# Recognition of ribosomal protein uL23 by a designed nanobody

The target is large ribosomal subunit protein uL23 from Methanosarcina acetivorans.

Target sequence: MSSINYPFVTEKAMMLLDENKLQFIVDTRSNKKQILEDVEKMYGFKVKSVRTMTTMKGMKKAVLAFEEPEAAHEIATRIGLM

Starting nanobody, numbered sequentially along the chain: QVQLVESGGGMVQPGGSLRLSCAASGFKGEPLLMSWVRRAPGKGPEWVSTITVENGETSYADSVKGRFTISRDNAKNTLYLQMNSLKPEDTALYYCTAVTYDYSSGKITFYTYWGQGTQVTVSS

Backbone model:
Amino acid sequence: MSSINYPFVTEKAMMLLDENKLQFIVDTRSNKKQILEDVEKMYGFKVKSVRTMTTMKGMKKAVLAFEEPEAAHEIATRIGLM
Amino acid sequence: QVQLVESGGGMVQPGGSLRLSCAASGFKGEPLLMSWVRRAPGKGPEWVSTITVENGETSYADSVKGRFTISRDNAKNTLYLQMNSLKPEDTALYYCTAVTYDYSSGKITFYTYWGQGTQVTVSS
């Protein structure tokens, strides 16, 4: 089972793609290492950093920054968000 | 085959209201989230609103907060956008989208379906 539940889609999340960052809702019991490994396995891009936080509805959100400069945009394109 | 069919667009005067509908069919399971995205003439896509299917959480672009309401009728598998206090800058082609799991590559990932859009025109 992946720690990644679904992409987090808001106005700010779509703007962050230009900063090479992508956001997901993740399993509340996951940690940053699991999230990093799962995203790298899913898409093949190296993750520079992961931040996690709680949403207003009590869900866990992860913000991933990537090492490769076009990675977030490429992933969003593969998913079909753009 | 998955289909998203938008309806309810039209011409209205500023201050008017419209309700958009998106009939969804052909999904093997429920989508993870559904969104409205709009494209104004000569512009790229602009995200408008999202609803998560499982828990009903909603979010809105700042430009539409307080005027637009996203909702979904789970029994009819239909997404709605109630648009009140419409402005000329709301003129656009409005698309329904749905994000699903995609298992086709041997890895779990996501795929987004798009409808063909319904036109909303706000002019005096």
């Amino acid at each position: 089972m992946s720690s990644i539940n679904y992409p987090f889609v808001t106005e700010k999340a779509m703007m962050l793609l230009d900063e090479n960052k992508l956001q997901f809702i993740v399993d509340t019991r996951s940690n940053k290492k699991q999230i990093l490994e799962d995203v790298e396995k899913m898409y093949g891009f190296k993750v520079k950093s992961v931040r996690t936080m709680t949403t207003m509805k009590g869900m866990k959100k992860a913000v991933l920054a990537f090492e490769e400069p076009e990675a977030a945009h490429e992933i969003a394109t593969r998913i079909g968000l753009m | 085959q998955v289909q998203l069919v938008e309806s309810g667009g039209g011409m209205v005067q500023p201050g008017g209201s419209l309700r958009l509908s998106c009939a969804a069919s052909g999904f093997k399971g429920e989508p993870l989230l559904m969104s409205w995205v709009r494209r104004a003439p000569g512009k790229g896509p602009e995200w408008v609103s999202t609803i998560t299917v499982e828990n009903g959480e909603t979010s809105y672009a700042d430009s539409v907060k307080g005027r637009f309401t996203i909702s979904r009728d789970n029994a009819k598998n239909t997404l709605y956008l109630q648009m009140n206090s419409l402005k000329p800058e709301d003129t656009a082609l409005y698309y329904c989208t749905a994000v699903t799991y995609d298992y086709s590559s041997g890895k779990i990932t996501f795929y987004t379906y798009w409808g063909q859009g319904t036109q909303v025109t706000v002019s005096s």

All structures and binding outcomes here are computer predictions, not measurements.

## 1. K107V

K107V, in CDR3, is predicted to be deleterious, and the starting design remains the parent. Binder Lys107 donates a hydrogen bond to the backbone of target Lys41. A short, nonpolar valine side chain cannot do this, which may explain the loss, although the mutant's placement is too uncertain to tell.

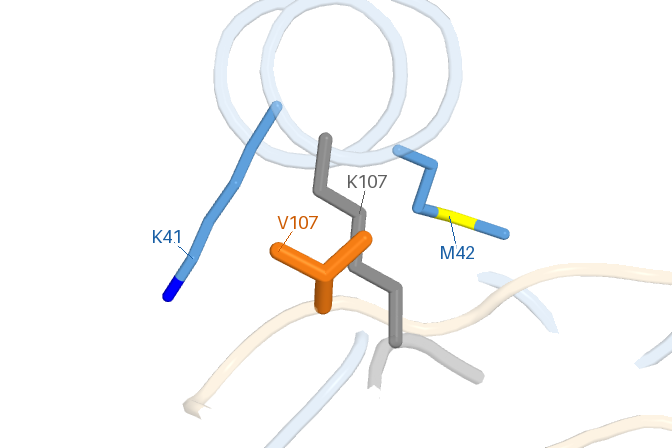
K107V beside target Lys41 and Met42, with the old side chain in gray, the new one in orange and target residues in blue. Each close-up shows one of several predicted models, with close polar atoms joined by dashes; the description keeps to bonds found in a majority of the models.

## 2. L33A

With L33A, in CDR1, computed binding goes down sharply, and leucine stays. Binder Leu33 rests against target Val9, whereas the mutant has no reliable binding geometry. Cutting the side chain back to a methyl group probably removes a needed hydrophobic contact.

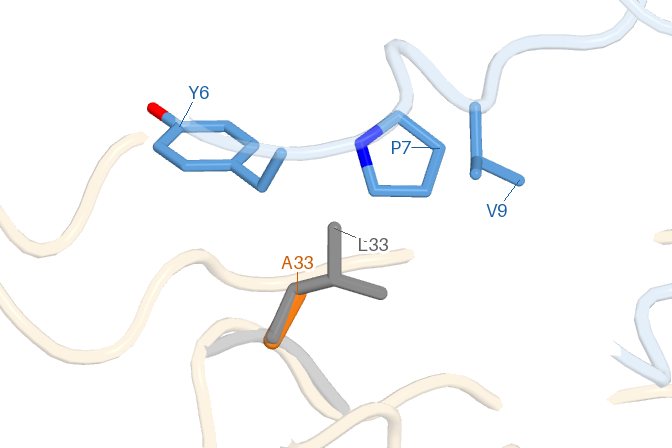
L33A overlaid on the parent's pose, near target Tyr6, Pro7 and Val9.

## 3. L32I

The neighboring mutation L32I gives a predicted loss and is dropped. Binder Leu32 lies against target Tyr6, and the isoleucine variant cannot be placed with certainty. Since the two side chains match in size and are both hydrophobic, shape is the likely cause: isoleucine branches closer to the backbone.

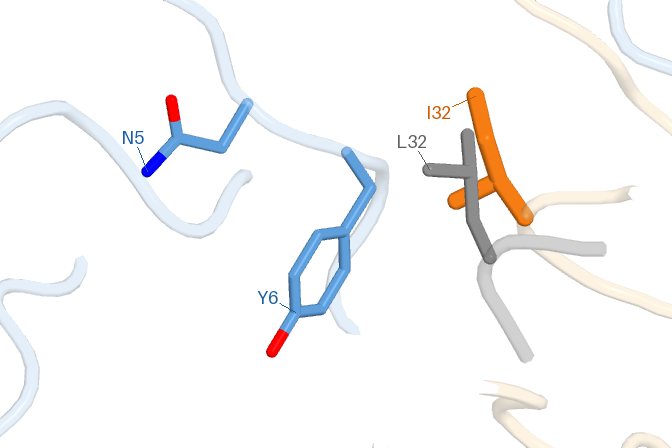
L32I beside target Asn5 and Tyr6.

## 4. T52V

T52V, in CDR2, is predicted to be beneficial and enters the parent. Binder residue 52 contacts target Tyr6 both before and after. Valine keeps the shape of threonine but has a methyl in place of the hydroxyl, which plausibly suits an aromatic neighbor and costs less to remove from water.

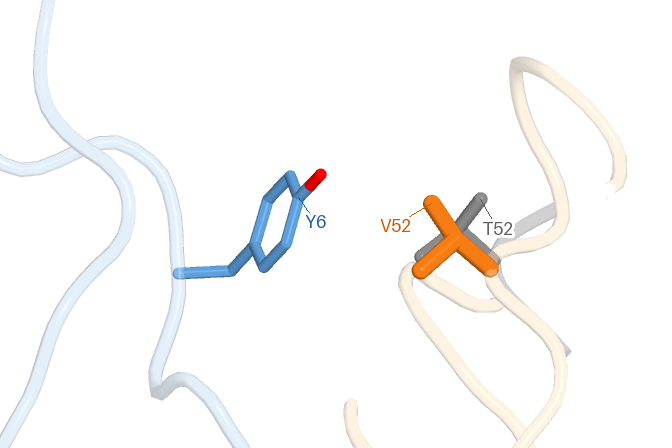
T52V beside target Tyr6.

## 5. V52F/F110K/Y111W/T112L

V52F/F110K/Y111W/T112L produces a large predicted loss and is discarded. In the parent's CDR3, Phe110 sits among target Ile4, Asn5, Tyr6, Pro7, Phe24 and Ile79, Tyr111 grazes Ile79, and Thr112 hydrogen-bonds to the Ile79 backbone. Binder Val52 meets target Tyr6.

The mutant yields no dependable complex. A charged lysine in the largely nonpolar site of Phe110 is a likely cause, but the three enlarged side chains could also contribute.

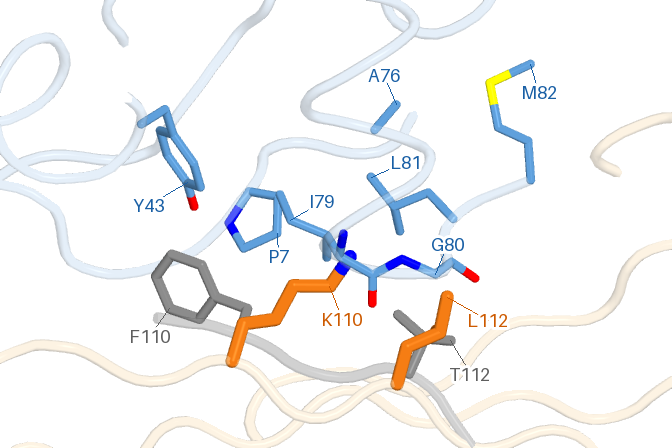
F110K and T112L overlaid on the parent's pose, with target residues including Pro7, Tyr43, Ile79 and Gly80.

## 6. L32Y

L32Y is predicted to be strongly deleterious, so the parent stands. The contact of binder Leu32 with target Tyr6 gives way to an ill-defined complex. Two tyrosines can stack in principle, but this result and L32I together suggest a site sensitive to both bulk and shape.

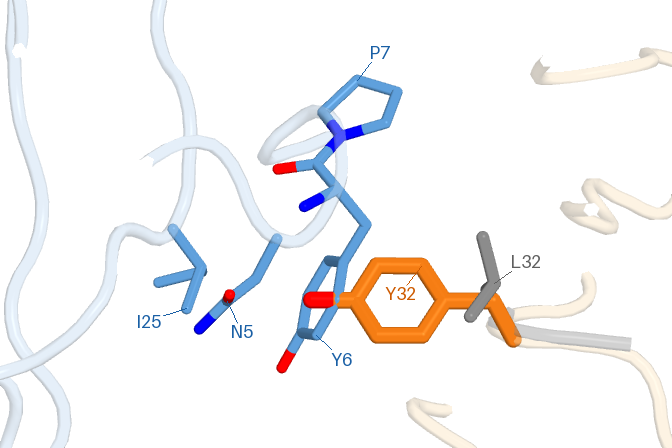
L32Y superimposed on the parent's pose, near target Asn5, Tyr6, Pro7 and Ile25.

## 7. T112A

T112A brings a large predicted gain and is carried forward. Binder Thr112 hydrogen-bonds to the backbone of target Ile79 and touches Gly80; alanine shows only a nonpolar contact with Ile79. Binder framework residues Val37 and Pro45 now reach target Leu81 and Met82, respectively, and binder Leu33 switches from target Val9 to Pro7. Binder Val99 loses target Pro7, and binder Thr109 loses its hydrogen bond to target Tyr43.

The smaller side chain may let the target's hydrophobic C-terminal tail settle against the nanobody, outweighing the lost hydrogen bonds.

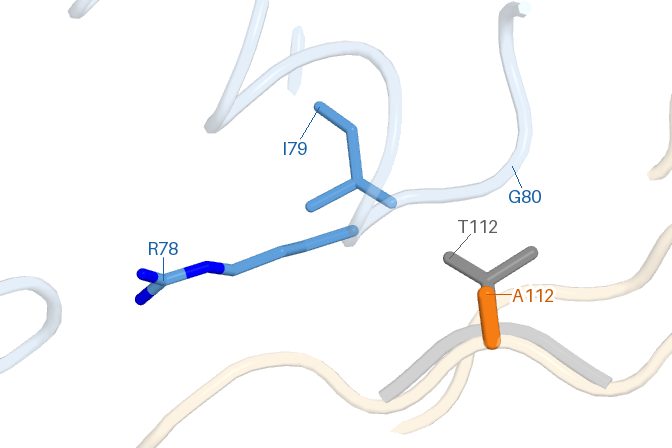
T112A near target Arg78, Ile79 and Gly80, with the old binder overlaid on the new pose.

## 8. S35M/Y101S

Computed binding goes down with S35M/Y101S, and neither mutation is kept. In CDR1, Ser35 only skims target Gly80 and Leu81, while methionine engages Val9. In CDR3, serine gives up the hydrogen bonds that Tyr101 makes to the backbone of target Ile4 and Asn5.

Elsewhere, hydrogen bonds form to the backbone of target Val9 and Ile79, but binder Val37 and Pro45 lose the target's tail. The added contacts apparently fail to repay the lost ones, and either mutation could be responsible.

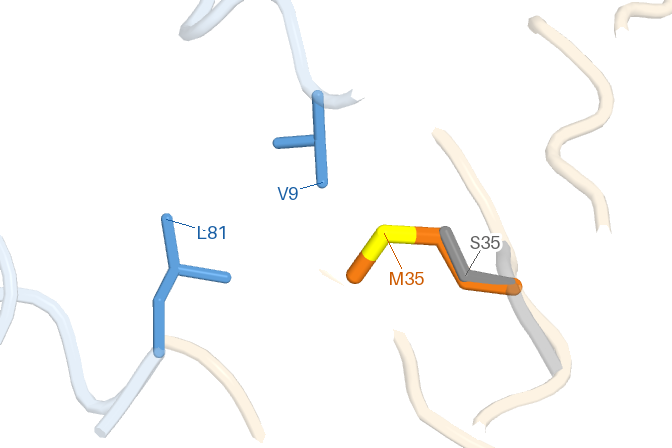
S35M near target Val9 and Leu81, with the old binder overlaid on the new pose.

## 9. S59Q/Y101L/F110M/A112H

S59Q/Y101L/F110M/A112H is predicted to be highly deleterious and is rejected. In the parent, Ser59 of CDR2 hydrogen-bonds to the backbone of target Val9, Tyr101 bonds to target Ile4 and Asn5, Phe110 fills its hydrophobic site, and Ala112 meets target Ile79. No trustworthy arrangement emerges for the mutant. Losing the ring at 110 and crowding position 112 are plausible causes, though neither is isolated.

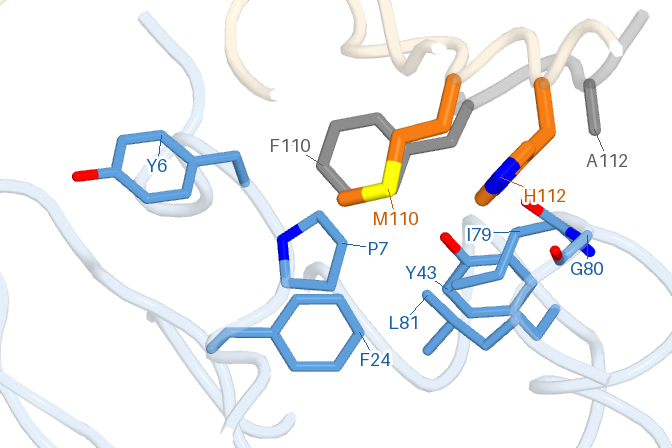
F110M and A112H among target residues including Tyr6, Pro7, Phe24 and Ile79.

## 10. Y101T/I108P

With Y101T/I108P, computed binding goes up, and the double mutant becomes the parent. Binder Thr101 lacks the tyrosine's hydrogen bonds to target Ile4 and Asn5 and finds no lasting partner. Binder Ile108 lies against target Met1 and Ser2, whereas proline only brushes Ser2 and Met42. Binder Phe110 also loses target Ile79.

These contacts do not explain the gain. Proline may stiffen CDR3 in a useful conformation, but that is conjecture.

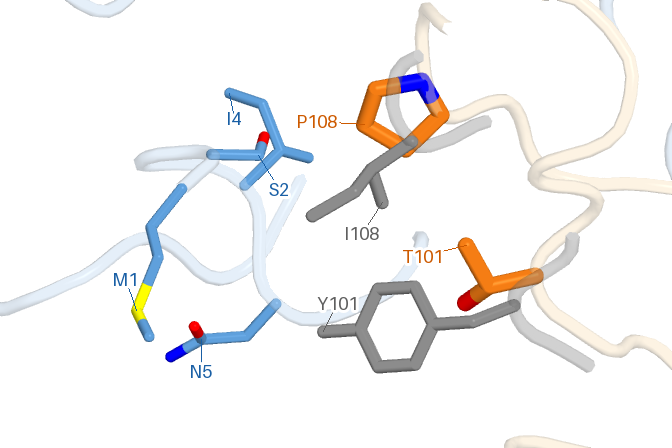
I108P and Y101T near target Met1, Ser2, Ile4 and Asn5.

## 11. V99I

A predicted loss follows V99I, in CDR3, and the parent is unchanged. Both side chains contact target Ile79, so the contacts offer no clear reason. The extra carbon may fit awkwardly in this particular pose.

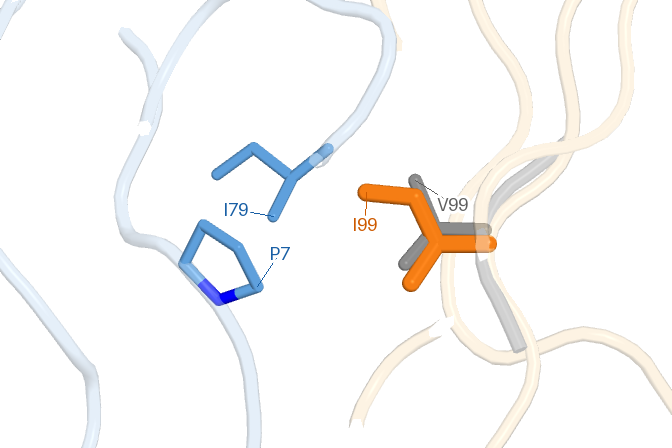
V99I beside target Pro7 and Ile79.

## 12. V52F/S59M/T97Y/P108W

Computed binding goes down steeply with V52F/S59M/T97Y/P108W, which is set aside. In the parent, Ser59 and Thr97 hydrogen-bond to the backbone of target Val9 and Gly80, respectively. Binder Val52 touches target Tyr6, and binder Pro108 lies at the fringe of the interface. All four replacements are larger, and the mutant has no well-defined placement, suggesting crowding and the loss of short polar contacts.

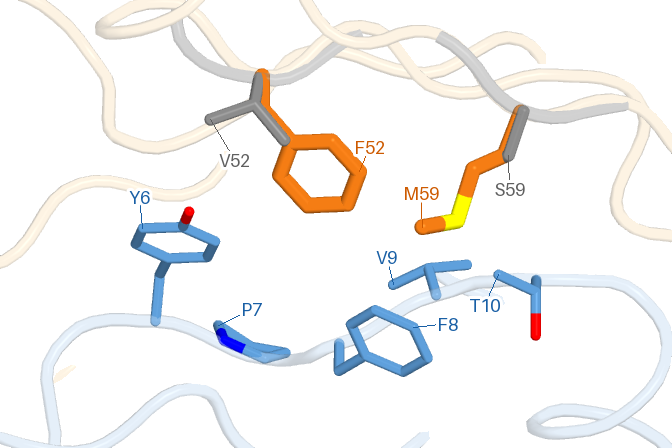
S59M and V52F overlaid on the parent's pose, along target Tyr6 to Thr10.

## 13. L32P/V99I/K107Y/T109K

L32P/V99I/K107Y/T109K gives a predicted gain, and all four mutations pass into the parent. Binder Lys107 by now only grazes target Lys41, whereas tyrosine spreads across Ser2, Lys41 and Met42. Binder Pro32 keeps the contact with target Tyr6, and residue 99 trades target Ile79 for Pro7. Binder Lys109 gives up threonine's hydrogen bond and packing with target Met42.

The pose also shifts. Binder Leu33 moves from target Pro7 to Phe8, and framework Trp47 gains a backbone hydrogen bond to target Glu11. Less favorably, binder Glu46 approaches the like charge of Glu11, and Val37 and Pro45 release the target's tail.

The broad tyrosine contact may help, but no mutation can be credited alone. V99I, a predicted loss by itself, has a different partner here, so its effect may depend on context.

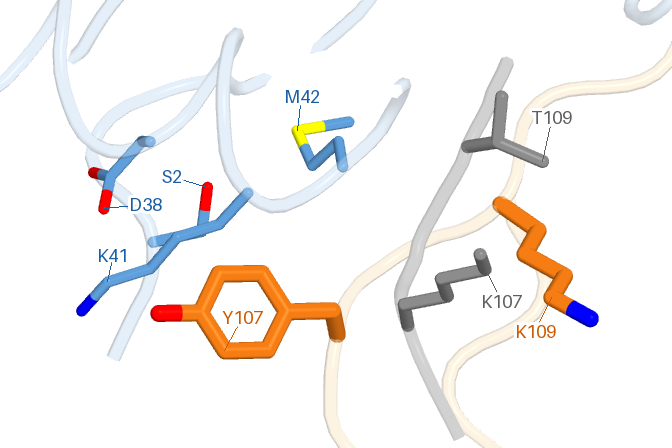
K107Y and T109K near target Ser2, Asp38, Lys41 and Met42, with the old binder overlaid on the new pose.

## 14. L33A/I99V/T101P/Y111R

L33A/I99V/T101P/Y111R is predicted to be deleterious and is not adopted. Binder Leu33 contacts target Tyr6 and Phe8, while alanine scarcely reaches Tyr6. Binder Val99 retains target Pro7 and adds Ile79 and Leu81, and positions 101 and 111 make little contact before or after. Reduced packing against the two aromatic rings is the most visible cost, though the other mutations may share in the loss.

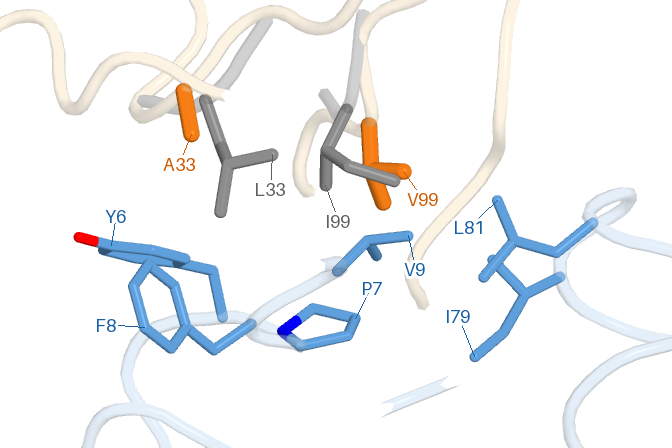
I99V and L33A with target Tyr6 to Val9, Ile79 and Leu81.

## 15. T101I/Y107A/F110V/A112M

The outcome of T101I/Y107A/F110V/A112M is a large predicted loss, and the parent is retained. Binder Thr101 is peripheral, but the rings of Tyr107 and Phe110 both make broad contacts. Binder Ala112 nestles against target Ile79, Gly80 and Leu81, with a backbone hydrogen bond to Ile79. The mutant cannot be positioned reliably, probably because it removes both rings while putting a long side chain into a tight space.

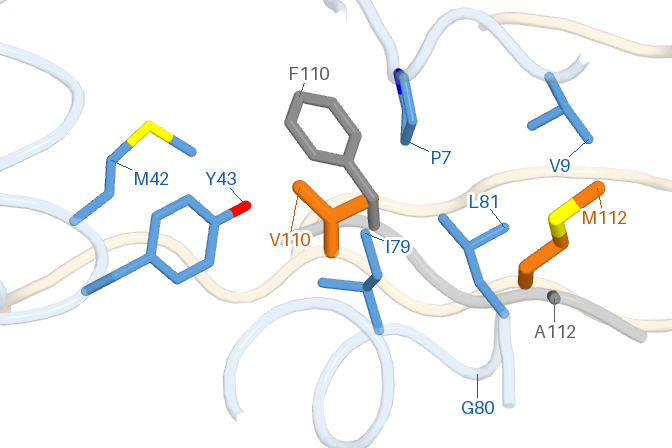
F110V and A112M among target residues including Pro7, Met42, Ile79 and Leu81.

## 16. L33A

When L33A is made alone in the current parent, computed binding goes down, and leucine is kept. Alanine again loses target Phe8 and most of the Tyr6 contact. Binder Val52 picks up Phe8 and nearby hydrogen bonds rearrange, while binder Thr50 and Trp114 lose their packing with target Thr10 and Leu81. L33A could therefore account for the loss in trial 14, and leucine's reach appears useful in both the starting pose and this one.

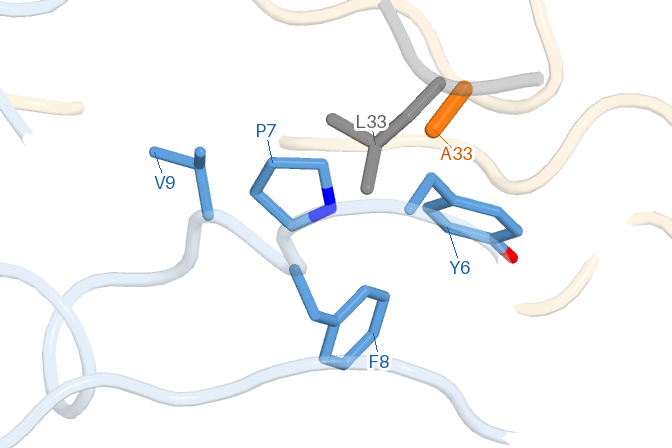
L33A beside target Tyr6, Pro7, Phe8 and Val9.

## The final design and what uL23 wants from a binder

The best design is that of trial 13, which carries L32P/T52V/V99I/Y101T/K107Y/I108P/T109K/T112A. It shows a large predicted gain over the start, and its interface is modelled with confidence.

Final sequence: QVQLVESGGGMVQPGGSLRLSCAASGFKGEPPLMSWVRRAPGKGPEWVSTIVVENGETSYADSVKGRFTISRDNAKNTLYLQMNSLKPEDTALYYCTAITTDYSSGYPKFYAYWGQGTQVTVSS

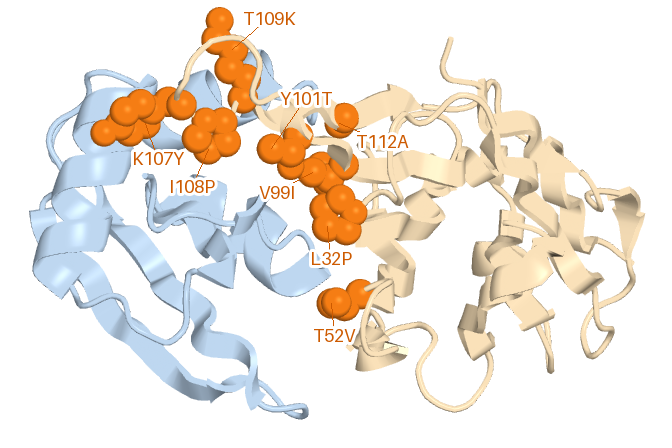
The final complex, with the target in pale blue, the binder in pale orange and the side chains that differ from the start as orange spheres.

The predictions favor a binder that covers the target's Ile4 to Glu11 segment and its C-terminal tail with closely fitted, mostly nonpolar side chains. In CDR3, Phe110 bridges target Ile4 to Pro7, Phe24, Met42 and Ile79. A small residue at 112 suits the tail, and a tyrosine at 107 covers target Ser2, Lys41 and Met42. In CDR1, leucine at 33 reaches target Tyr6 and Phe8, while position 32 accommodates leucine or proline. Valine is preferred to threonine at 52, where it finally contacts target Met59. Around this core, binder Trp47 covers target Val9 to Glu11 and Met14, and binder Thr50, Glu57 and Trp114 hydrogen-bond to the target's backbone.

The predictions disfavor alanine at 33, isoleucine or tyrosine at 32, and valine at 107. They also argue against replacing Phe110 or adding bulk at 52, 59 or 112: every such variant shows a large predicted loss, although always in company with other mutations.